# Designing an Antibody Fv Against a GFA Family Protein

The target is a GFA family protein from Betaproteobacteria.

Target sequence: MIRGSCLCGQVRYEITGPLRGALNCHCSMCRKAHGAAFRSRASVKASDFRWTQGAELVTFYESSPGNHRGFCRVCGSPLLSRFDFEPSFYGLPLGALDDDPGIKPKRHVFVA

Starting Fv, numbered sequentially along each chain: VH: QVQLQHSGGGLEQPGGSLRISCAASGFTDDLYLMSWVRQAPGKGLQWVSTIYGDDGKTHYADSVRGRFTVSRDTSKNMVYLQMNSLRVEDTALYYCVKSYEGEAFWGQGTLVTVSS VL: DIQMTQSPATLSVSPGETVTLSCRASQSIDFGFAWYRHKAGQAPMILVSGLDPDYSGAPARFSGSGYGTEFTLTITSLQSEDFAVYYCLQRMSPPRTFGQGTKVEVK

This is the structural model for those sequences.
């Protein structure tokens, strides 16, 4: 079981299954959404994810058609991405994880 | 046991209308993401329409937009495709497809023939 | 709509060979690709999903890779049931779109 949370600690979640597809994405939306040179992320099955606290504090922004980026509206921490046309998976920024996911992103994409 | 069972289909003339349907069983979601895919004779697969999400958003291939309507009845576990203003190029084997947990489940298909 | 372009259109090979099929998206679809095998008279079978790289519902000889706009399907040790048409699909941006297909036929 892997736990994650926002910076202020009011939003929390648990993951009961494996993370997959870890990578570092340099696209402009990932950089702007995270205020960083790239987004470190992995995928998880939606059925393996649950909010444990503060789900009502999460705001979703539709950054492109059908792609929703969730963040804590209190502290701004990016927490996950949801996909209308692939609702069975979430994208997770690795920086929000409180436990070791057992994987590390080695691959970089969209590096100019 | 998961199952997608087709009904409807058949022969129509250009300009006519036809409704095809798909019954889903053995799934635990409320038909959250359902699609119609077709294959015309001698052609590849074409994604025709999708209905998805709790609010039932829909999307259509350009070739059918304005003529076809996808809908669902979650209380009956049914998905429908209403096909109006039919054209000869709509002749195809139509598949009902359910997306669930990263997998895709396909019905057996139903044949729609449009000819004069 | 996102265009998916497959190559080659047709591939003639012998059983037991290893083949690689290619697919290009007209704009980024992230990991939102899948590969299907379609044999005449059967429903298409999903082989590979970019969002579920641990998918195990297809034989292990099928593997896929790619991110963004360039994607591949590799079939090792081609079997008799693998002579079929293969489609790539994007499922990240509506409407979902297939590539035009690659026919793999016996040499």
């Amino acid at each position: 079981m892997i736990r994650g949370s926002c910076l202020c600690g009011q939003v929390r979640y648990e993951i009961t299954g494996p993370l997959r597809g870890a990578l570092n994405c340099h696209c402009s939306m990932c950089r702007k959404a995270h205020g960083a040179a790239f987004r470190s992320r992995a995928s998880v099955k939606a059925s393996d994810f649950r909010w444990t606290q503060g789900a009502e504090l999460v705001t979703f922004y539709e950054s492109s058609p059908g792609n929703h980026r969730g963040f804590c509206r209190v502290c701004g921490s990016p927490l996950l991405s949801r996909f209308d046309f692939e609702p069975s998976f979430y994208g997770l920024p690795l920086g929000a994880l409180d436990d070791d996911p057992g994987i590390k992103p080695k691959r970089h994409v969209f590096v100019a | 046991q998961v199952q997608l069972q087709h009904s409807g289909g058949g022969l129509e003339q250009p300009g006519g209308s036809l409704r095809i349907s798909c019954a889903a069983s053995g799934f635990t979601d409320d038909l959250y993401l359902m699609s119609w895919v077709r294959q015309a004779p001698g052609k590849g697969l074409q994604w025709v329409s999708t209905i998805y999400g709790d609010d039932g958003k829909t999307h259509y291939a350009d070739s059918v937009r304005g003529r076809f309507t996808v809908s669902r009845d979650t209380s009956k576990n049914m998905v429908y495709l209403q096909m109006n203003s039919l054209r000869v190029e709509d002749t195809a084997l139509y598949y009902c497809v359910k997306s669930y947990e990263g997998e895709a489940f396909w019905g057996q298909g139903t044949l729609v023939t449009v000819s004069s | 709509d996102i265009q998916m372009t497959q190559s080659p259109a047709t591939l003639s090979v012998s059983p037991g060979e290893t083949v690689t099929l290619s697919c290009r998206a007209s704009q980024s679809i992230d990991f939102g690709f899948a590969w299907y095998r379609h044999k005449a008279g059967q429903a298409p079978m999903i082989l590979v999903s970019g969002l579920d790289p641990d998918y195990s519902g297809a034989p292990a000889r099928f593997s896929g890779s790619g991110y963004g706009t360039e994607f591949t399907l590799t079939i090792t040790s081609l079997q008799s049931e693998d002579f079929a048409v293969y489609y790539c699909l994007q499922r990240m941006s509506p409407p979902r779109t297939f590539g035009q297909g690659t026919k793999v036929e016996v040499k």

All structures and outcomes here are computed, not measured, with each effect judged by comparing predicted interfaces.

## Trial 1

Light-chain Phe31 rests against the target's Leu23 and Arg41. What does Phe31Glu do?

Predicted binding is about the same, and the starting Fv remains the working design. Glu31 forms a salt bridge with Arg41, which probably offsets the lost ring packing.

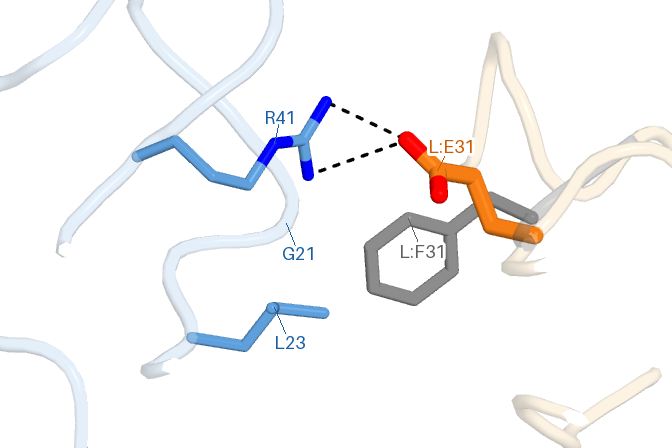
Light-chain Phe31Glu near the target's Leu23 and Arg41, with the old side chain gray, the new one orange and target residues blue. Throughout, dashed lines are the polar contacts of just the one model drawn; some don't hold up in repeat predictions, and the text doesn't count them.

## Trial 2

Heavy-chain Leu33Ser joins light-chain Leu51Trp, Asp52Asn and Pro94Arg. On the target, Leu33 touches Phe85 and Pro87, Leu51 touches Glu86 and Phe89, Asp52 meets Phe89 and pairs with Arg20, and Pro94 touches Phe85. How does the combination fare?

It ranks worse and is dropped. The model cannot place it reliably. Losing a salt bridge and nonpolar packing may contribute, but no one mutation can be blamed.

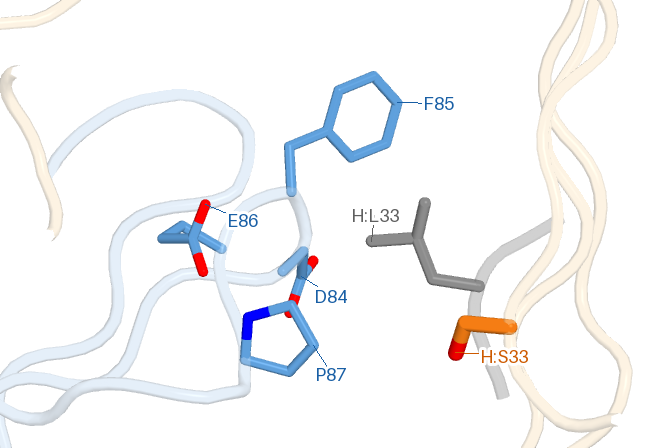
Heavy-chain Leu33Ser, laid onto the working design's pose, near the target's Phe85 and Pro87.

## Trial 3

Heavy-chain Tyr100, in CDR-H3, has no consistent contact with the target. What follows from Tyr100Gly?

Computed binding goes up, and Gly100 enters the working design. The glycine only grazes the target's Glu86 and Ser88, but other contacts rearrange. Heavy-chain Glu101 reaches the target's Lys45, heavy-chain Tyr52 reaches Pro87 and light-chain Pro53 reaches Gly21, while some heavy-chain packing on Asp84, Phe85 and Pro87 disappears. Removing the ring may let the loop settle differently.

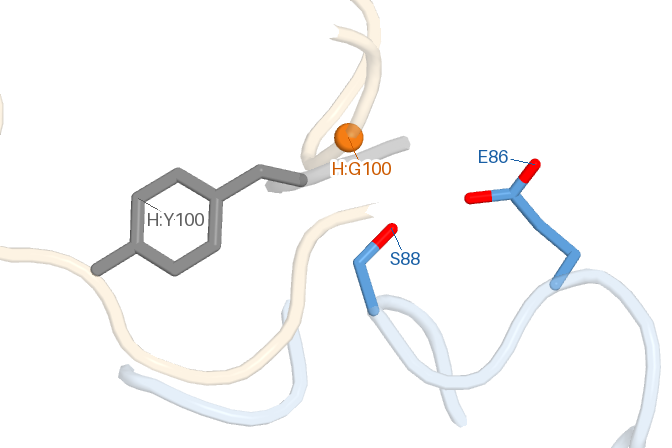
Heavy-chain Tyr100Gly beside the target's Glu86 and Ser88.

## Trial 4

Light-chain Phe31 now lies against the target's Arg41. What happens with Phe31Arg?

Predicted binding is weaker, so Phe31 stays. No dependable pose emerges. Repulsion from Arg41 is a likely cause, since both a neutral ring and an acid are tolerated here.

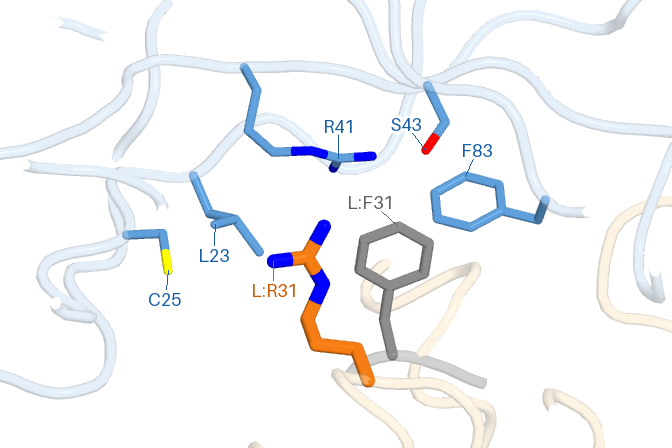
Light-chain Phe31Arg near the target's Leu23, Arg41 and Phe83.

## Trial 5

Heavy-chain Leu33, in CDR-H1, now only brushes the target's Phe85, Glu86 and Pro87. How does Leu33Arg compare?

It ranks far worse and is discarded. Its placement is uncertain, but a long, charged side chain probably suits the nonpolar Phe85 and Pro87 poorly, even with Glu86 nearby.

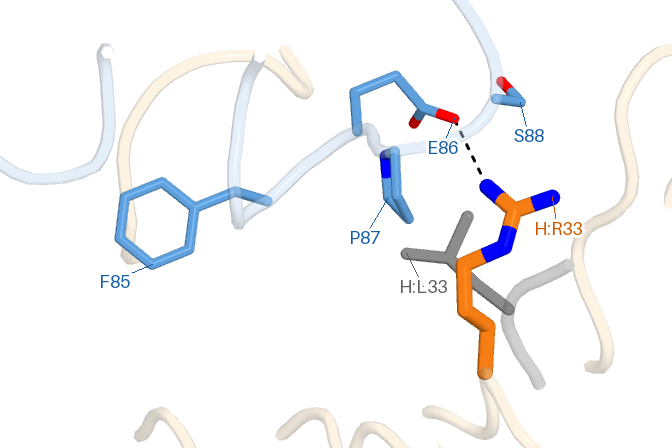
Heavy-chain Leu33Arg beside the target's Phe85, Glu86 and Pro87.

## Trial 6

Light-chain Met92, in CDR-L3, leans on the target's Phe83. What is the effect of Met92Ile?

Computed binding goes down, and methionine is retained. The variant has no trustworthy pose to inspect. Branched isoleucine may fit less easily than flexible methionine, although both are hydrophobic.

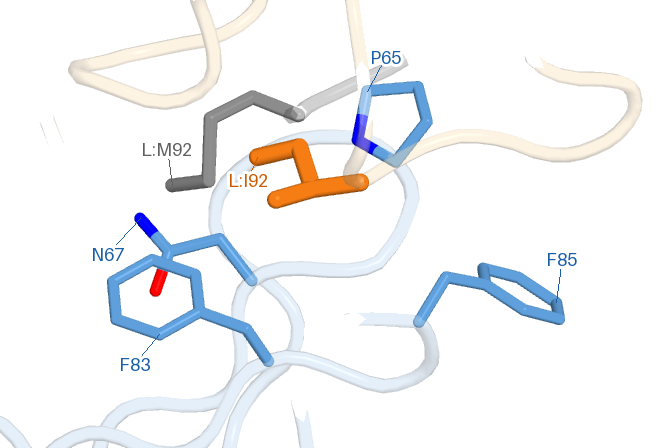
Light-chain Met92Ile near the target's Asn67, Phe83 and Phe85.

## Trial 7

Light-chain Arg96 hydrogen-bonds to the backbone of the target's Phe85 and forms a salt bridge with Glu86. What does Arg96Gly do?

The variant ranks worse, leaving Arg96 in place. The model settles on no clear arrangement. Glycine can supply neither side-chain interaction, which plausibly explains the decline.

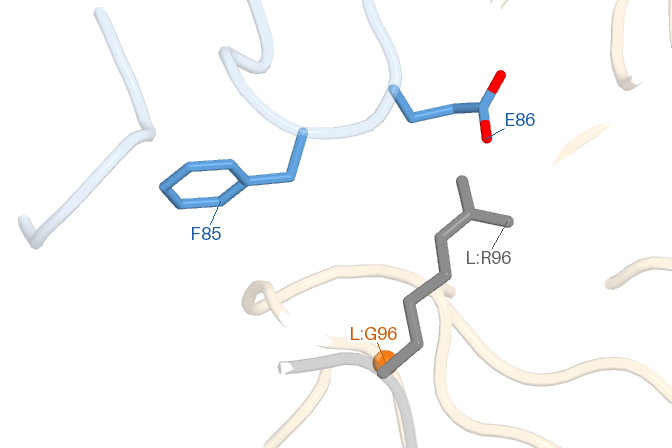
Light-chain Arg96Gly, laid onto the working design's pose, beside the target's Phe85 and Glu86.

## Trial 8

Heavy-chain Leu31Ser and Gly102Glu accompany light-chain Arg91Asp and Arg96Pro. Leu31 skims the target's Ala46, Pro87 and Ser88, and Gly102 has no lasting contact. Arg91 grazes the target's Phe85 and Glu86, while Arg96 bonds to both. What is the result?

Predicted binding is weaker, and none is kept. The Fv shifts position. Ser31 touches Pro87 and makes a backbone hydrogen bond to Ser88, Pro96 meets Phe85, and Glu102 finds no partner. Asp91 sits against the like-charged Glu86. Removing two arginines and adding an acid there may outweigh the new packing.

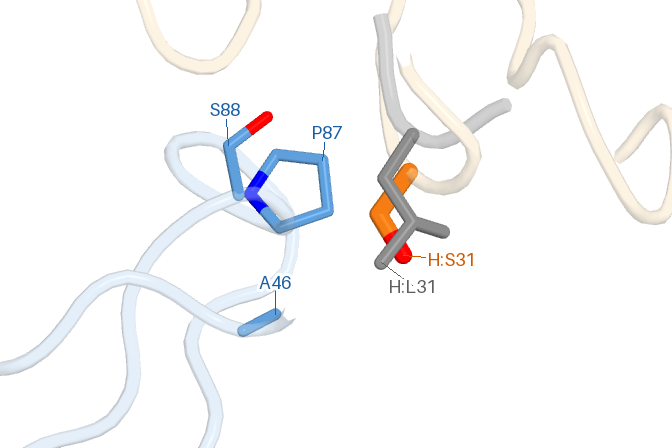
Heavy-chain Leu31Ser near the target's Ala46, Pro87 and Ser88.

## Trial 9

Heavy-chain Tyr52Pro comes with light-chain Leu51Phe, Asp54Glu and Arg91Tyr. On the target, Tyr52 touches Phe85 and Pro87, Leu51 touches Glu86 and Phe89, Asp54 meets Arg20, and Arg91 brushes Phe85 and Glu86. How does this set fare?

Predicted binding is far stronger, and all four join the working design. Phe51 keeps leucine's contacts and adds Phe83 and Phe85, so it spans three target rings. Glu54 stays against Arg20 and hydrogen-bonds to the Gly21 backbone. Tyr91 lies on Glu86, and Pro52 has no regular contact. Light-chain Arg96 loses its salt bridge, and light-chain Met92 leaves Phe83. Broader aromatic packing and glutamate's longer reach are plausible reasons, though this trial cannot divide the credit.

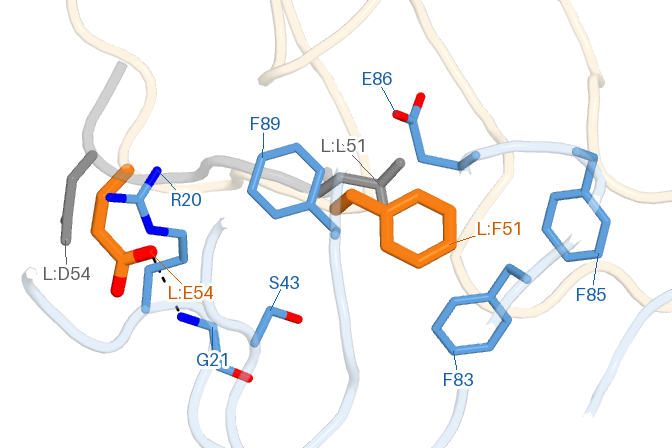
Light-chain Leu51Phe and Asp54Glu with the target's Arg20, Gly21, Phe83, Phe85 and Phe89.

## Trial 10

Heavy-chain Leu33Met, Gly100His and Gly102Gln are combined with light-chain Arg96Val. Leu33 touches the target's Pro87, Gly100 skims Glu86 and Ser88, Gly102 skims Phe89, and Arg96 bonds to the Phe85 backbone. What happens?

Computed binding goes down sharply, and the set is dropped. In an altered pose, Met33 and Val96 meet Phe85, His100 grazes Ser88, and Gln102 holds no contact. Heavy-chain Glu101 loses its packing on the target's Lys45 and its hydrogen bond to Ser47. Replacing the glycines on either side may have displaced it.

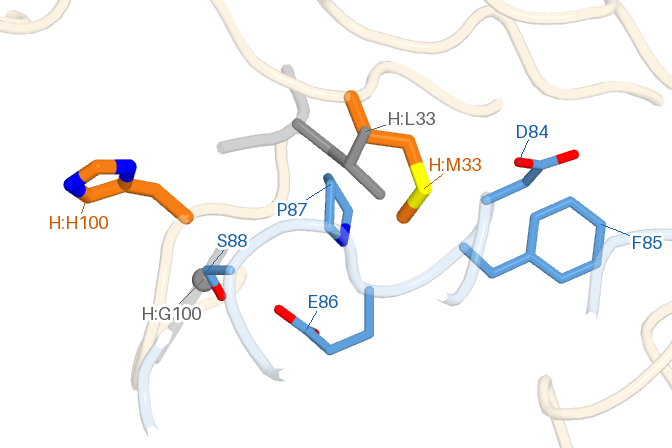
Heavy-chain Leu33Met and Gly100His near the target's Phe85, Pro87 and Ser88.

## Trial 11

Heavy-chain Leu33 still rests on the target's Pro87. What does Leu33Phe do?

It ranks better and is carried into the working design. Phe33 covers both Phe85 and Pro87, suggesting that a large nonpolar ring suits this patch in a way arginine does not. Heavy-chain Leu31 gains the target's Ser88 and light-chain Phe31 gains Phe83, although light-chain Arg96 loses its hydrogen bond.

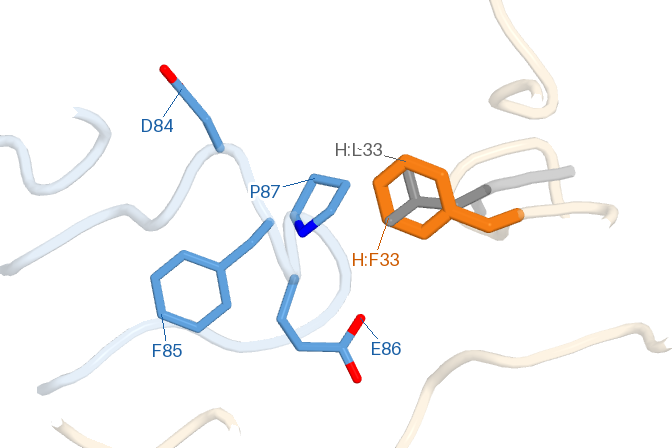
Heavy-chain Leu33Phe beside the target's Phe85 and Pro87.

## Trial 12

Heavy-chain Leu31Phe, Phe33Ile and Glu101Asn join light-chain Phe51Glu. On the target, Leu31 touches Pro87 and Ser88, and Phe33 touches Phe85 and Pro87. Glu101 pairs with Lys45 and hydrogen-bonds to Ser47 and Ser88, while Phe51 contacts Phe83, Phe85, Glu86 and Phe89. How do they compare?

The variant ranks far worse and is set aside. Heavy-chain Phe31 adds Ala46 and Ser47, and Ile33 keeps both partners. However, Asn101 loses the salt bridge and the Ser47 bond, and Glu51 loses Phe83 and Phe85 while placing an acid beside Glu86. Light-chain Glu54 also lets go of the target's Arg20 and Gly21. These losses probably outweigh the gains.

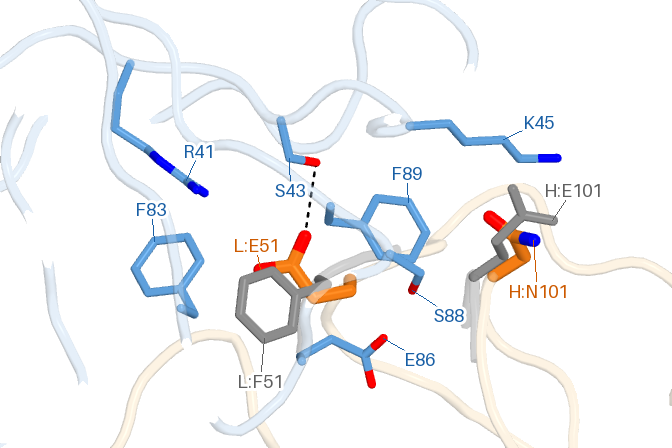
Light-chain Phe51Glu and heavy-chain Glu101Asn with the target's Lys45, Phe83, Glu86 and Phe89.

## Trial 13

Heavy-chain Pro52, in CDR-H2, makes no consistent target contact. What follows from restoring the original residue with Pro52Tyr?

Predicted binding is weaker, so proline stays. Tyr52 regains the target's Phe85 and Pro87, but heavy-chain Phe33 loses Phe85. The two binder rings may compete for one surface, with proline leaving room for Phe33.

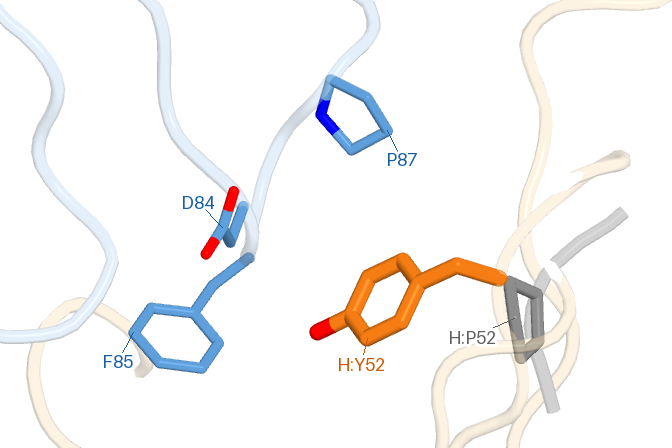
Heavy-chain Pro52Tyr near the target's Asp84, Phe85 and Pro87.

## Trial 14

Heavy-chain Phe33Leu accompanies light-chain Phe31Leu, Phe51Leu and Met92Leu. On the target, Phe33 covers Phe85 and Pro87, Phe31 touches Arg41 and Phe83, Phe51 spans Phe83, Phe85, Glu86 and Phe89, and Met92 meets Phe85. What do four leucines do?

Computed binding goes down steeply, and the working design is unchanged. Leu33 keeps both partners, but light-chain Leu31 touches only Leu23, Leu51 retains only Glu86 and Phe89, and Leu92 just brushes Asn67 and Phe85. Hydrophobicity alone seems insufficient, with size and shape also mattering.

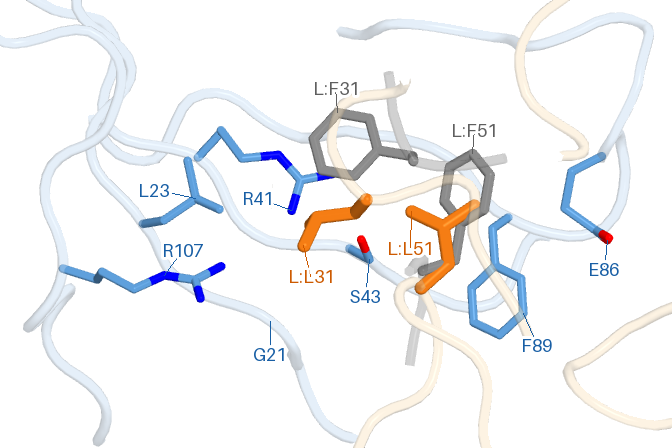
Light-chain Phe51Leu and Phe31Leu near the target's Leu23, Arg41, Glu86 and Phe89.

## Trial 15

Heavy-chain Phe33Tyr comes with light-chain Phe51Gly, Asp52Glu and Glu54Asp. Phe33 covers the target's Phe85 and Pro87, and Phe51 spans its three rings and Glu86. Asp52 pairs with the target's Arg20, while Glu54 touches Arg20 and bonds to Gly21. What is the outcome?

Predicted binding is far weaker, and the mutations are discarded. No reliable pose is found. Losing the Phe51 ring is a likely contributor, but the three subtler changes cannot be cleared.

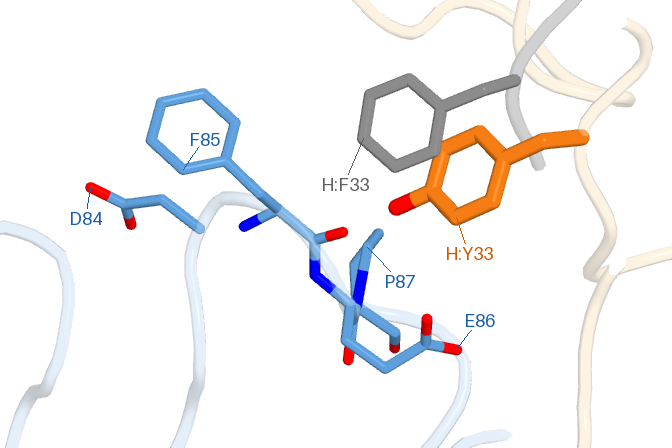
Heavy-chain Phe33Tyr beside the target's Phe85 and Pro87.

## What the target wants

The best design comes from Trial 11. It carries heavy-chain Leu33Phe, Tyr52Pro and Tyr100Gly, and light-chain Leu51Phe, Asp54Glu and Arg91Tyr. It ranks far better than the start, with moderate confidence in its predicted interface.

Final sequence: VH: QVQLQHSGGGLEQPGGSLRISCAASGFTDDLYFMSWVRQAPGKGLQWVSTIPGDDGKTHYADSVRGRFTVSRDTSKNMVYLQMNSLRVEDTALYYCVKSGEGEAFWGQGTLVTVSS VL: DIQMTQSPATLSVSPGETVTLSCRASQSIDFGFAWYRHKAGQAPMILVSGFDPEYSGAPARFSGSGYGTEFTLTITSLQSEDFAVYYCLQYMSPPRTFGQGTKVEVK

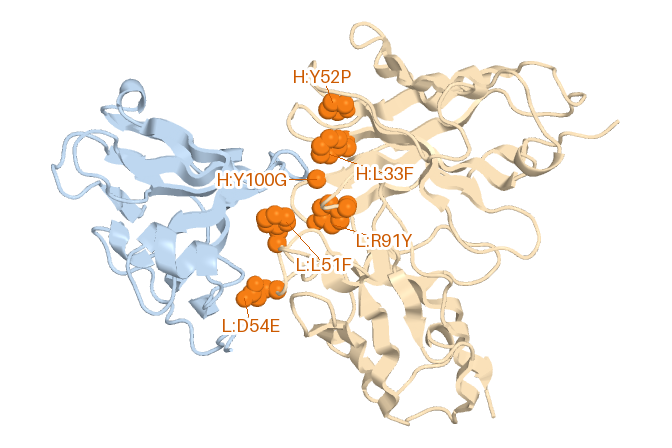
The final complex, with the target pale blue, the binder pale orange and side chains that differ from the start as orange spheres.

The predictions favor nonpolar, largely aromatic cover for the target's Phe83, Phe85, Pro87 and Phe89. Heavy-chain Phe33 and light-chain Phe51, Tyr91 and Met92 provide it, helped by Leu31 on the heavy chain and Phe31 on the light chain. Of these, only Phe33 is shown to be a gain on its own. Light-chain Tyr67, never varied, covers the target's Leu23, Val109 and Phe110 and hydrogen-bonds to Arg107.

Around that core, the favored design sets acids against the target's basic residues: light-chain Asp52 and Glu54 at Arg20, and heavy-chain Glu101 at Lys45. Heavy-chain positions 52 and 100 do better with compact proline and glycine than with tyrosine, probably by making room for their neighbors.

The predictions argue against arginine at heavy-chain 33 or light-chain 31, isoleucine at light-chain 92 and glycine at light-chain 96. Less directly, they discourage acids beside the target's Glu86, shrinking light-chain Phe51, and filling in the glycines that flank heavy-chain Glu101.